A surface crowded with carboxylates is costly to cover: each acidic group that loses its water needs hydrogen bonds or a positive charge in return. Our target, a carrier domain-containing protein from Actinomycetes, poses this problem across helices and loops where aspartates and glutamates sit among nonpolar side chains. The binder is a nanobody. Nothing here has been assayed; all structures and effects on binding are a model's predictions.

Target: MTHSHATLQELRNTPKLDRPDALEQIVIREFKESLLMSEDEDFPLSESFFDLGLTSLRVTEVKQRLEELLDCSISANVLFNSPTVELMLTYLMTEVLTDLFGEASDARQ

Starting nanobody: QVQLQESGGGLVQPGGSLRLSCAASGFDFSNYSMSWVRQAPGEGREWVSSISGIGLFIYYADSVKGRFTIARDNVKNTLYLLMDSLKSDDTAVYYCAKVKTGFRSVSGANYWGQGTQVTVSS

A model of the two together, with the target as the first chain:
């Protein structure tokens, strides 16, 4: 039914400068769905998933969905130790999805 | 309710420097990305710079890279824009914005301040 690589291909087709915004939207959507939040709600990027009300099981389910959508492997240990969307995005961009984000241009430096 | 109040604008000569501040209240400041957006006379709003909740992501428009520095103080709930090497093209009203989604666009912001005028003129 749903192709596992459709989301990843859309991200690859996104201009490189816009990929961080696109990845944020993908990650936030999955957490909002698990938390039963509406699309209109602001997501608190620096709040622990567990303080927002997710159990370890629910976080693991979100992890698995993201792994399928992005065709990648995500460390559960990282999520336990750094359980916020901002930290997860940092991890995904610098450690996991390096093909998409791994250039040496650090404009914010 | 969300309130954002900018300050620090003024008149400066080309090559000069200014520091803008934005006092934030009515929300948990560190949970959200913040941005600076500017609007020159007769033009639309232009995204300038963004910083994520705890500062792990920082982005600048090409027109200001190397001259402007965005920063935040999550203890004082204050956003800053340090502007160096100012040019006449930097003349604009500068707005502080709370970001709902995204790091690098005007359309992702859902709350704005009243703005502070920056004028670069000899």
């Amino acid at each position: 039914m749903t192709h596992s690589h459709a989301t990843l291909q859309e991200l690859r087709n996104t201009p490189k400068l816009d990929r961080p915004d696109a990845l944020e939207q993908i990650v936030i959507r999955e957490f909002k769905e698990s938390l039963l939040m509406s699309e209109d709600e602001d997501f608190p990027l620096s709040e622990s998933f567990f303080d927002l009300g997710l159990t370890s099981l629910r976080v693991t389910e979100v992890k698995q969905r993201l792994e399928e959508l992005l065709d990648c492997s995500i460390s559960a240990n990282v999520l336990f130790n750094s359980p916020t969307v901002e930290l997860m995005l940092t991890y995904l961009m610098t450690e996991v999805l390096t093909d998409l984000f791994g250039e040496a241009s650090d404009a914010r430096q | 309710q969300v309130q954002l109040q900018e300050s620090g604008g003024g008149l400066v000569q080309p090559g000069g420097s200014l520091r803008l501040s934005c006092a934030a209240s009515g929300f948990d400041f560190s949970n959200y990305s913040m941005s600076w957006v500017r609007q020159a006379p007769g033009e639309g709003r232009e995204w300038v710079s963004s910083i994520s909740g705890i500062g792990l992501f920082i982005y600048y428009a090409d027109s200001v890279k190397g001259r402007f520095t965005i920063a935040r103080d999550n203890v004082k709930n204050t956003l800053y824009l340090l502007m160096d090497s100012l040019k006449s093209d930097d003349t604009a009203v500068y707005y502080c914005a709370k970001v709902k989604t995204g790091f690098r666009s005007v359309s992702g912001a859902n709350y704005w301040g009243q703005g502070t005028q920056v004028t670069v003129s000899s």

Numbering runs sequentially along each chain, not by an antibody scheme. Each round makes a substitution in the best nanobody so far, the incumbent.

## Round 1: glycine 53 to alanine

Gly53, in the binder's CDR2, hydrogen-bonds through its backbone to target Glu86. Alanine is predicted to be a large improvement on the starting design, and this variant becomes the incumbent.

The backbone bond persists. Binder Asn31 gains a hydrogen bond to target Ser46, and binder Lys100 shifts its bond from the backbone of target Asp40 to that of Glu39. The methyl group adds no contact, so it may work by steadying the loop.

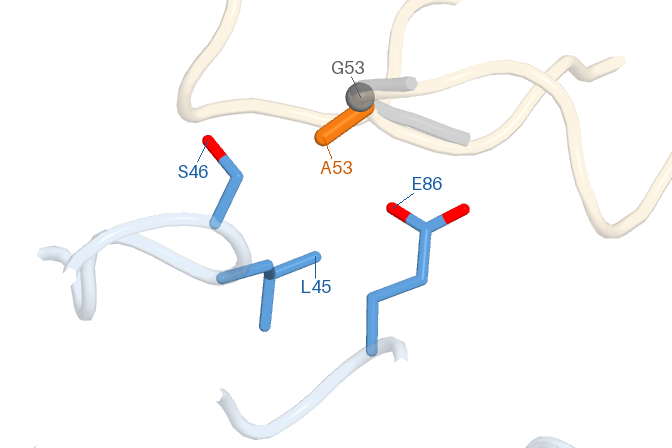
Glycine 53 (gray) to alanine (orange), with target Leu45, Ser46 and Glu86 (blue). Here and below, any dashes link polar atoms that lie close in one sampled model; some don't hold up in repeat predictions, and the text doesn't count them.

## Round 2: phenylalanine 57 to leucine

Phe57 of CDR2 lies against target Glu86, Leu89, Thr90 and Met93. The sequence containing leucine is predicted to bind more tightly, and we carry it forward.

Leu57 retains only Met93, but binder Ser52 and Leu56 gain packing against target Glu86 and Leu87, respectively. A smaller side chain probably lets the loop settle onto the helix.

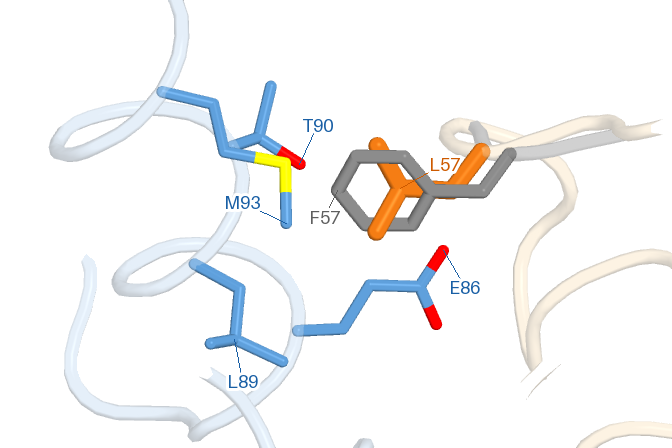
Phenylalanine 57 to leucine, with target Glu86, Leu89, Thr90 and Met93.

## Round 3: lysine 100 to arginine

In the incumbent's model, Lys100 of CDR3 rests on target Asp40 and hydrogen-bonds to its backbone. Arginine is computed to be roughly neutral, so lysine stays.

Arg100 lies against target Asp42 instead. With the charge preserved, one acidic neighbor may serve about as well as another.

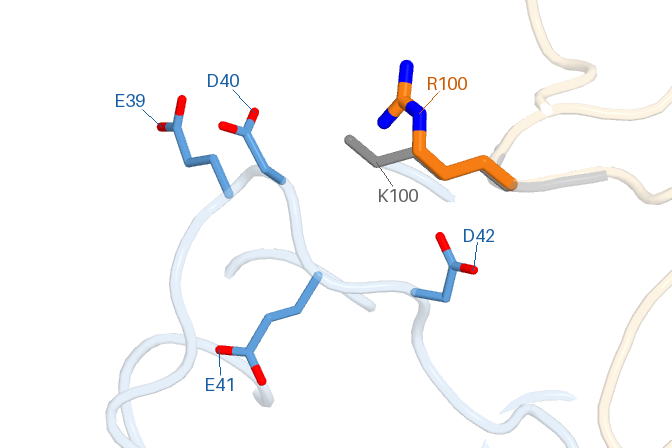
Lysine 100 to arginine, with target Asp40 and Asp42.

## Round 4: phenylalanine 103 to arginine

Phe103 of CDR3 covers target Pro20, Asp21 and Glu24, and its backbone bonds to Asp21. The arginine form is predicted to perform far worse than the incumbent.

Arg103 only grazes Asp21. Binder Arg104 gains a salt bridge to target Asp18, but added charge attraction apparently cannot replace the ring's broad packing.

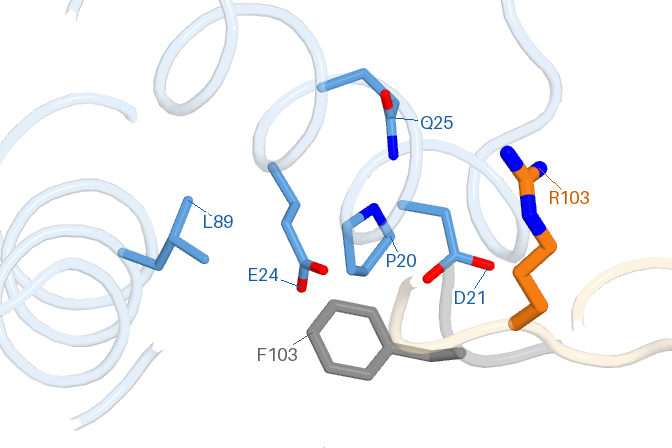
Phenylalanine 103 to arginine, with target Pro20, Asp21 and Glu24.

## Round 5: alanine 53 to tyrosine

Binder Ala53 holds target Glu86 through a backbone hydrogen bond. With tyrosine, we expect a large loss in affinity.

The model cannot place this variant reliably, leaving no contacts to interpret. A plausible inference is that the ring does not fit in this turn.

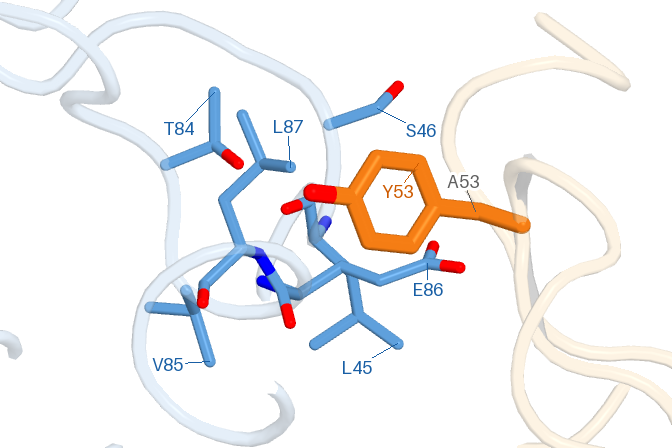
Alanine 53 to tyrosine, overlaid on the incumbent's pose, with target Leu45, Ser46 and Glu86.

## Round 6: tyrosine 32 to isoleucine

Tyr32 of CDR1 lies along target loop residues Asp42, Phe43 and Pro44. Predicted binding with isoleucine is far worse than the incumbent's.

Ile32 reaches only Asp42, and binder Asn110 loses its hydrogen bond to that residue. A short, branched chain seems unable to span the loop as the ring does.

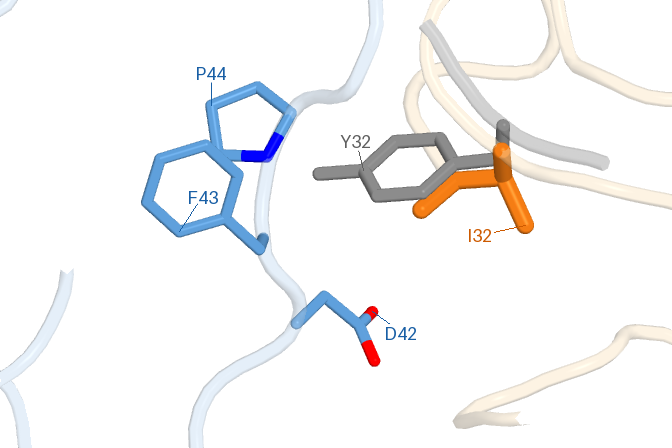
Tyrosine 32 to isoleucine, with target Asp42, Phe43 and Pro44.

## Round 7: tyrosine 32 to valine

The incumbent still has Tyr32 against target Asp42, Phe43 and Pro44. Valine is a large predicted regression.

Val32 merely brushes target Leu45, and the bond from binder Asn110 is again lost. Both substitutions suggest that hydrophobicity without the ring's reach is insufficient.

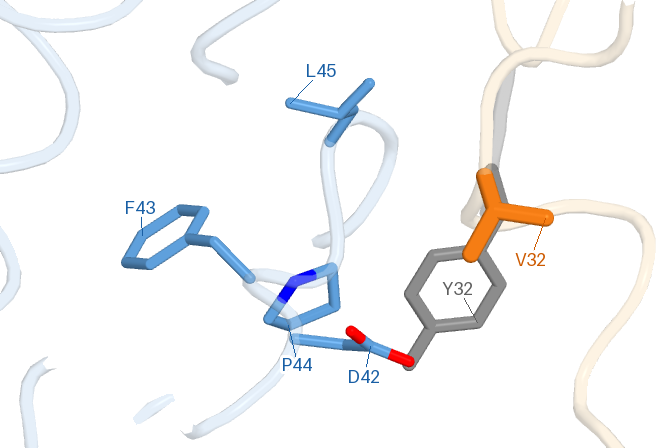
Tyrosine 32 to valine, with target Asp42, Phe43, Pro44 and Leu45.

## Round 8: glycine 102 to tyrosine

The backbone of Gly102, in CDR3, hydrogen-bonds to target Glu24. The sequence containing tyrosine is predicted to bind much more loosely.

Tyr102 leans on target Asp21, but the backbone bond disappears, as does binder Thr101's bond to Glu24. Binder Phe103 also leaves target Pro20. Glycine probably allows a close approach that a bulky residue prevents.

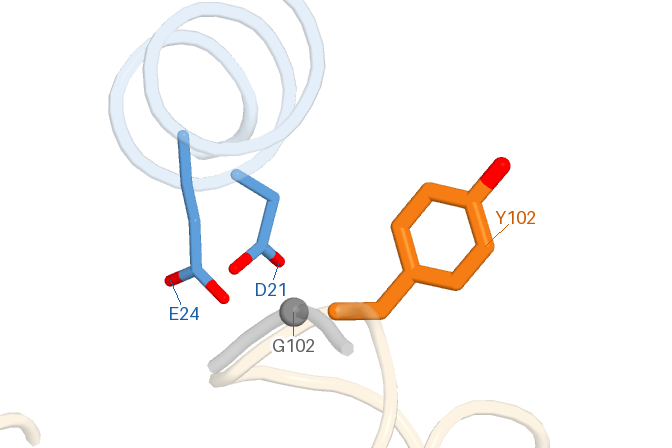
Glycine 102 to tyrosine, with target Asp21 and Glu24.

## Round 9: arginine 104 to asparagine

Arg104 of CDR3 rests against target Leu17 and bonds to its backbone, while its own backbone bonds to target Asp21. The model rates the asparagine variant a worse binder.

Asn104 keeps only marginal contact with Asp21 and is probably too short to reach Leu17. The positive charge is gone too.

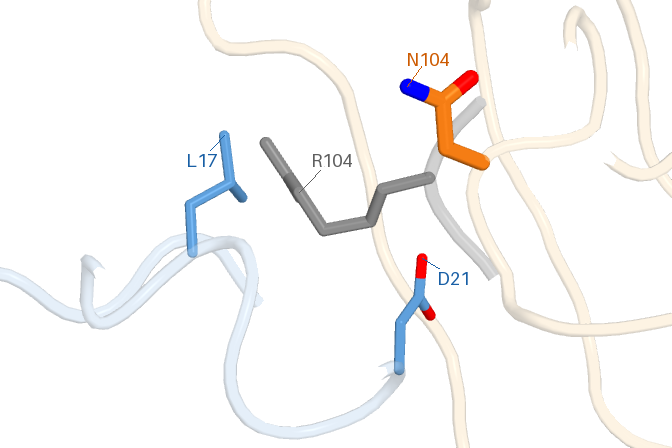
Arginine 104 to asparagine, with target Leu17 and Asp21.

## Round 10: arginine 104 to tyrosine

We start again from binder Arg104, engaged with target Leu17 and Asp21. The tyrosine form performs far worse than the incumbent in the prediction.

Tyr104 preserves those contacts, so they do not explain the result. Elsewhere, binder Thr101 and Phe103 lose contacts with target Glu24. A disturbed loop may contribute, as may the loss of charge shared with asparagine.

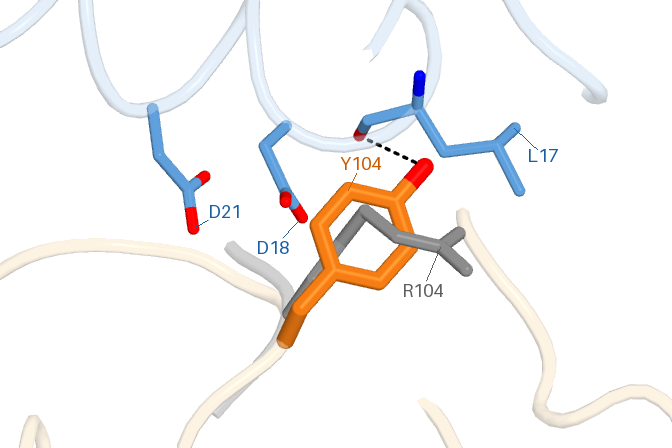
Arginine 104 to tyrosine, with target Leu17, Asp18 and Asp21.

## Round 11: leucine 56 to isoleucine

Leu56 of CDR2 sits against target Glu86 and Leu87, with a backbone bond to Glu86. For isoleucine, the expectation is a loss in affinity.

The bond survives, but the side chain moves to target Thr90. As these residues are isomers, the position of the branch is the likely cause.

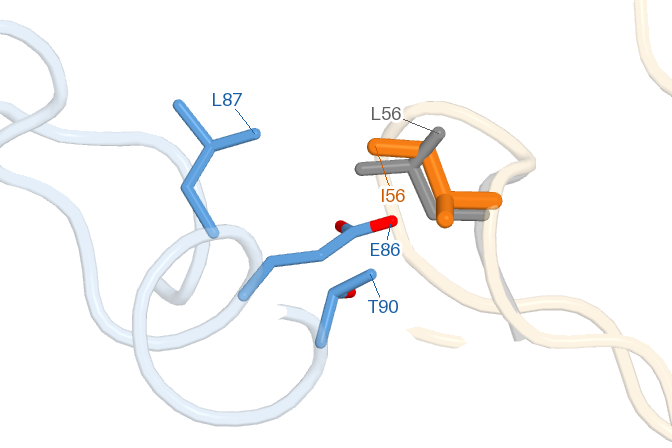
Leucine 56 to isoleucine, with target Glu86, Leu87 and Thr90.

## Round 12: serine 52 to glycine

Ser52 of CDR2 both touches target Glu86 and hydrogen-bonds to it. Computed binding with glycine is far worse than the incumbent's.

Gly52 scarcely reaches Glu86, binder Gly55 loses its bond to it, and binder Leu56 loses its packing. The hydroxyl probably helps organize the whole turn around the carboxylate.

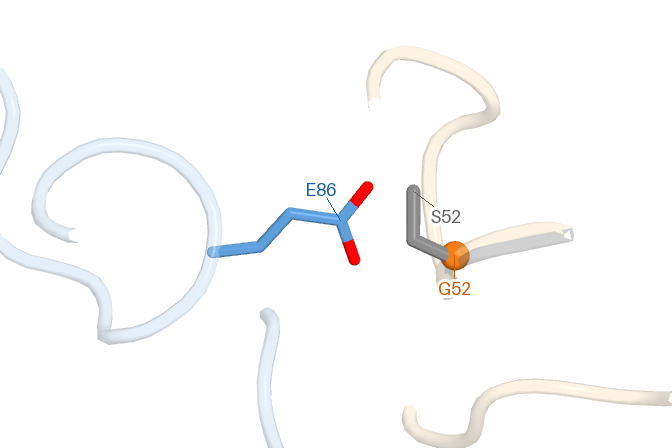
Serine 52 to glycine, with target Glu86.

## Round 13: alanine 53 to valine

Binder Ala53 belongs to that turn, its backbone bonded to target Glu86. Valine is predicted to be a large regression from the incumbent.

No trustworthy complex emerges. Taken with glycine and tyrosine, the result suggests that a methyl group is useful here and that there is room for little more.

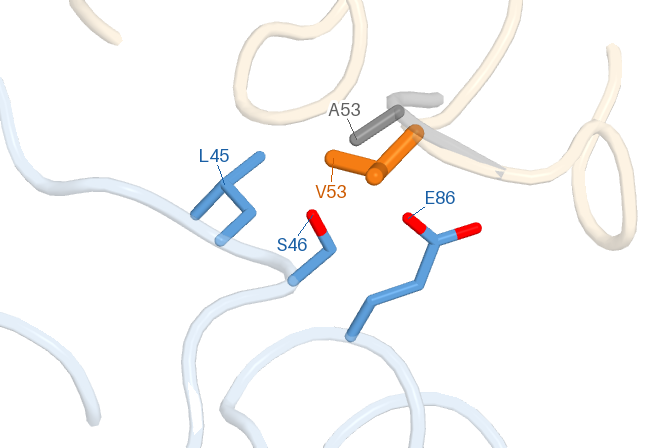
Alanine 53 to valine, overlaid on the incumbent's pose, with target Leu45, Ser46 and Glu86.

## Round 14: phenylalanine 103 to lysine

Binder Phe103 spreads over target Pro20, Asp21 and Glu24. The sequence containing lysine is expected to bind far more loosely.

Its placement is too uncertain to assign contacts. As with arginine, a flexible cation seems a poor substitute for a flat nonpolar face, even beside acidic residues.

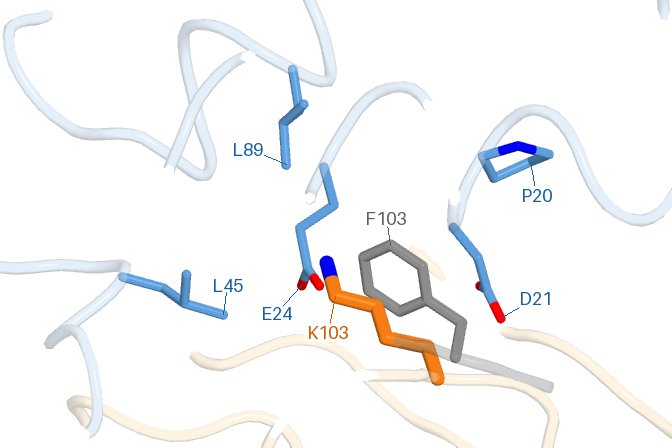
Phenylalanine 103 to lysine, overlaid on the incumbent's pose, with target Pro20, Asp21 and Glu24.

## Round 15: glycine 55 to proline

Gly55 of CDR2 makes a backbone hydrogen bond to target Glu86. The model marks the proline variant as a much worse binder.

There is no dependable structure to inspect. Proline lacks an amide hydrogen and restricts backbone angles, and either property could spoil the turn.

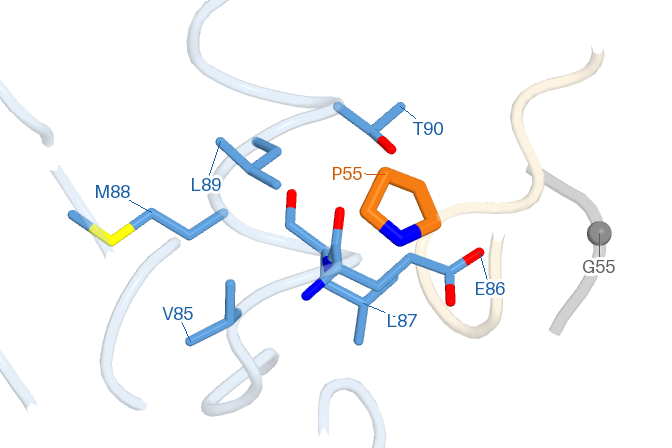
Glycine 55 to proline, overlaid on the incumbent's pose, with target Glu86 and its neighbors.

## Round 16: serine 33 to threonine

Ser33 of CDR1 makes only glancing contact with target Leu45. The threonine form is predicted to perform better than the incumbent, and replaces it.

Thr33 lightly touches target Glu24 and Leu45, which hardly explains the gain. Its extra methyl may fill a little space or stiffen the backbone.

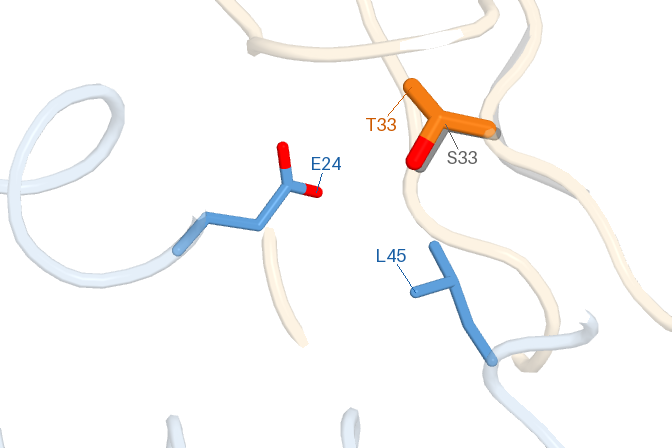
Serine 33 to threonine, with target Glu24 and Leu45.

## Round 17: asparagine 31 to threonine

Asn31 of CDR1 contacts target Pro44 and Glu47, hydrogen-bonds to Ser46 and Glu47, and pairs backbone to backbone with Leu45. With threonine, we expect a loss in affinity.

Thr31 keeps only the Pro44 contact and the backbone pairing. Its shorter side chain probably cannot reach the amide's partners.

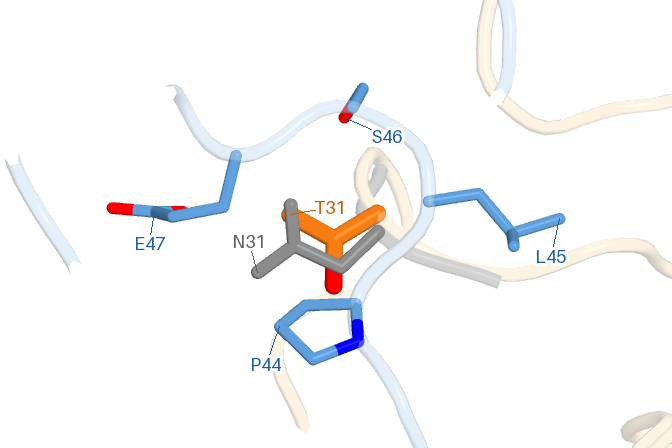
Asparagine 31 to threonine, with target Pro44, Leu45, Ser46 and Glu47.

## Round 18: leucine 57 to tyrosine

Binder Leu57 rests on target Met93. Modeled binding with tyrosine is far worse than the incumbent's.

Tyr57 contacts target Leu89, Thr90 and Met93, with hydrogen bonds to Leu89 and Thr90. However, binder Ser52 loses its packing against target Glu86, and binder Gly55 its bond to it. Like phenylalanine, this ring seems to gain contacts at its neighbors' expense.

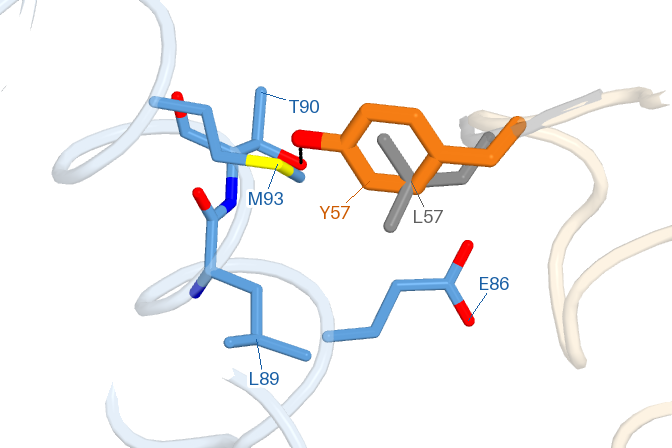
Leucine 57 to tyrosine, with target Glu86, Leu89, Thr90 and Met93.

## Round 19: threonine 33 to lysine

Binder Thr33 sits just within reach of target Glu24 and Leu45. Lysine is a predicted regression, so threonine stays.

Lys33 forms a salt bridge with Glu24 and presses against Leu45, but binder Arg104 loses its hydrogen bonds to target Leu17 and Asp21. Accommodating the longer chain may displace CDR3.

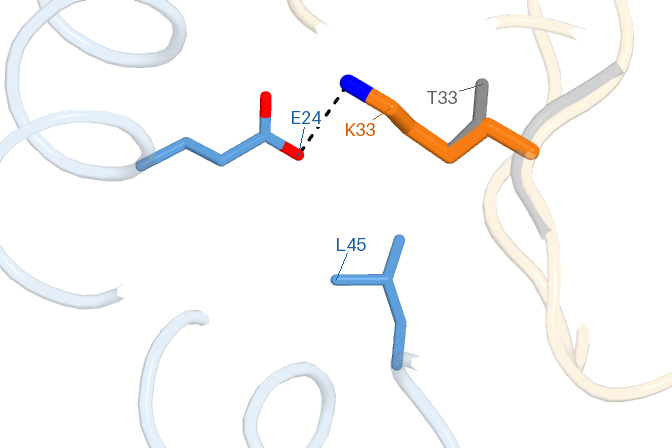
Threonine 33 to lysine, with target Glu24 and Leu45.

## What the target asks of a binder

The best design of the series combines glycine 53 to alanine, phenylalanine 57 to leucine and serine 33 to threonine. It is predicted to bind far better than the start, with a confidently modeled interface.

Its sequence: QVQLQESGGGLVQPGGSLRLSCAASGFDFSNYTMSWVRQAPGEGREWVSSISAIGLLIYYADSVKGRFTIARDNVKNTLYLLMDSLKSDDTAVYYCAKVKTGFRSVSGANYWGQGTQVTVSS

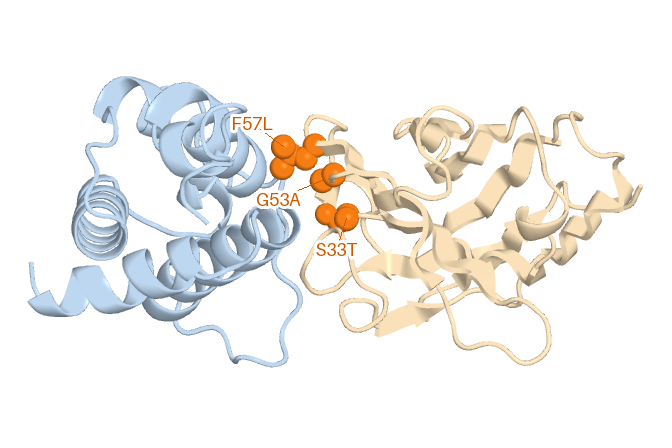
The final complex, with the target pale blue, the binder pale orange and the substituted side chains as orange spheres.

The predictions favor a compact CDR2 turn, binder positions 52 to 56, that surrounds target Glu86 with hydrogen bonds. Among the residues compared, that means serine at 52, alanine at 53, glycine at 55 and leucine at 56, followed by leucine at 57. They disfavor bulk at 53, proline at 55 and rings at 57.

In CDR1, they favor Asn31's amide and Tyr32's ring against the target loop from Asp42 to Glu47, with a small threonine at 33. In CDR3, they favor Gly102 for close approach, Phe103 for broad packing and a long, cationic Arg104 along the target's Leu17 to Glu24 stretch. Either lysine or arginine serves at binder position 100.

Although the site is acidic, the predictions do not reward a new positive charge at binder position 33 or 103. They argue against any added salt bridge or hydrogen bond that costs the existing ring packing or backbone bonds.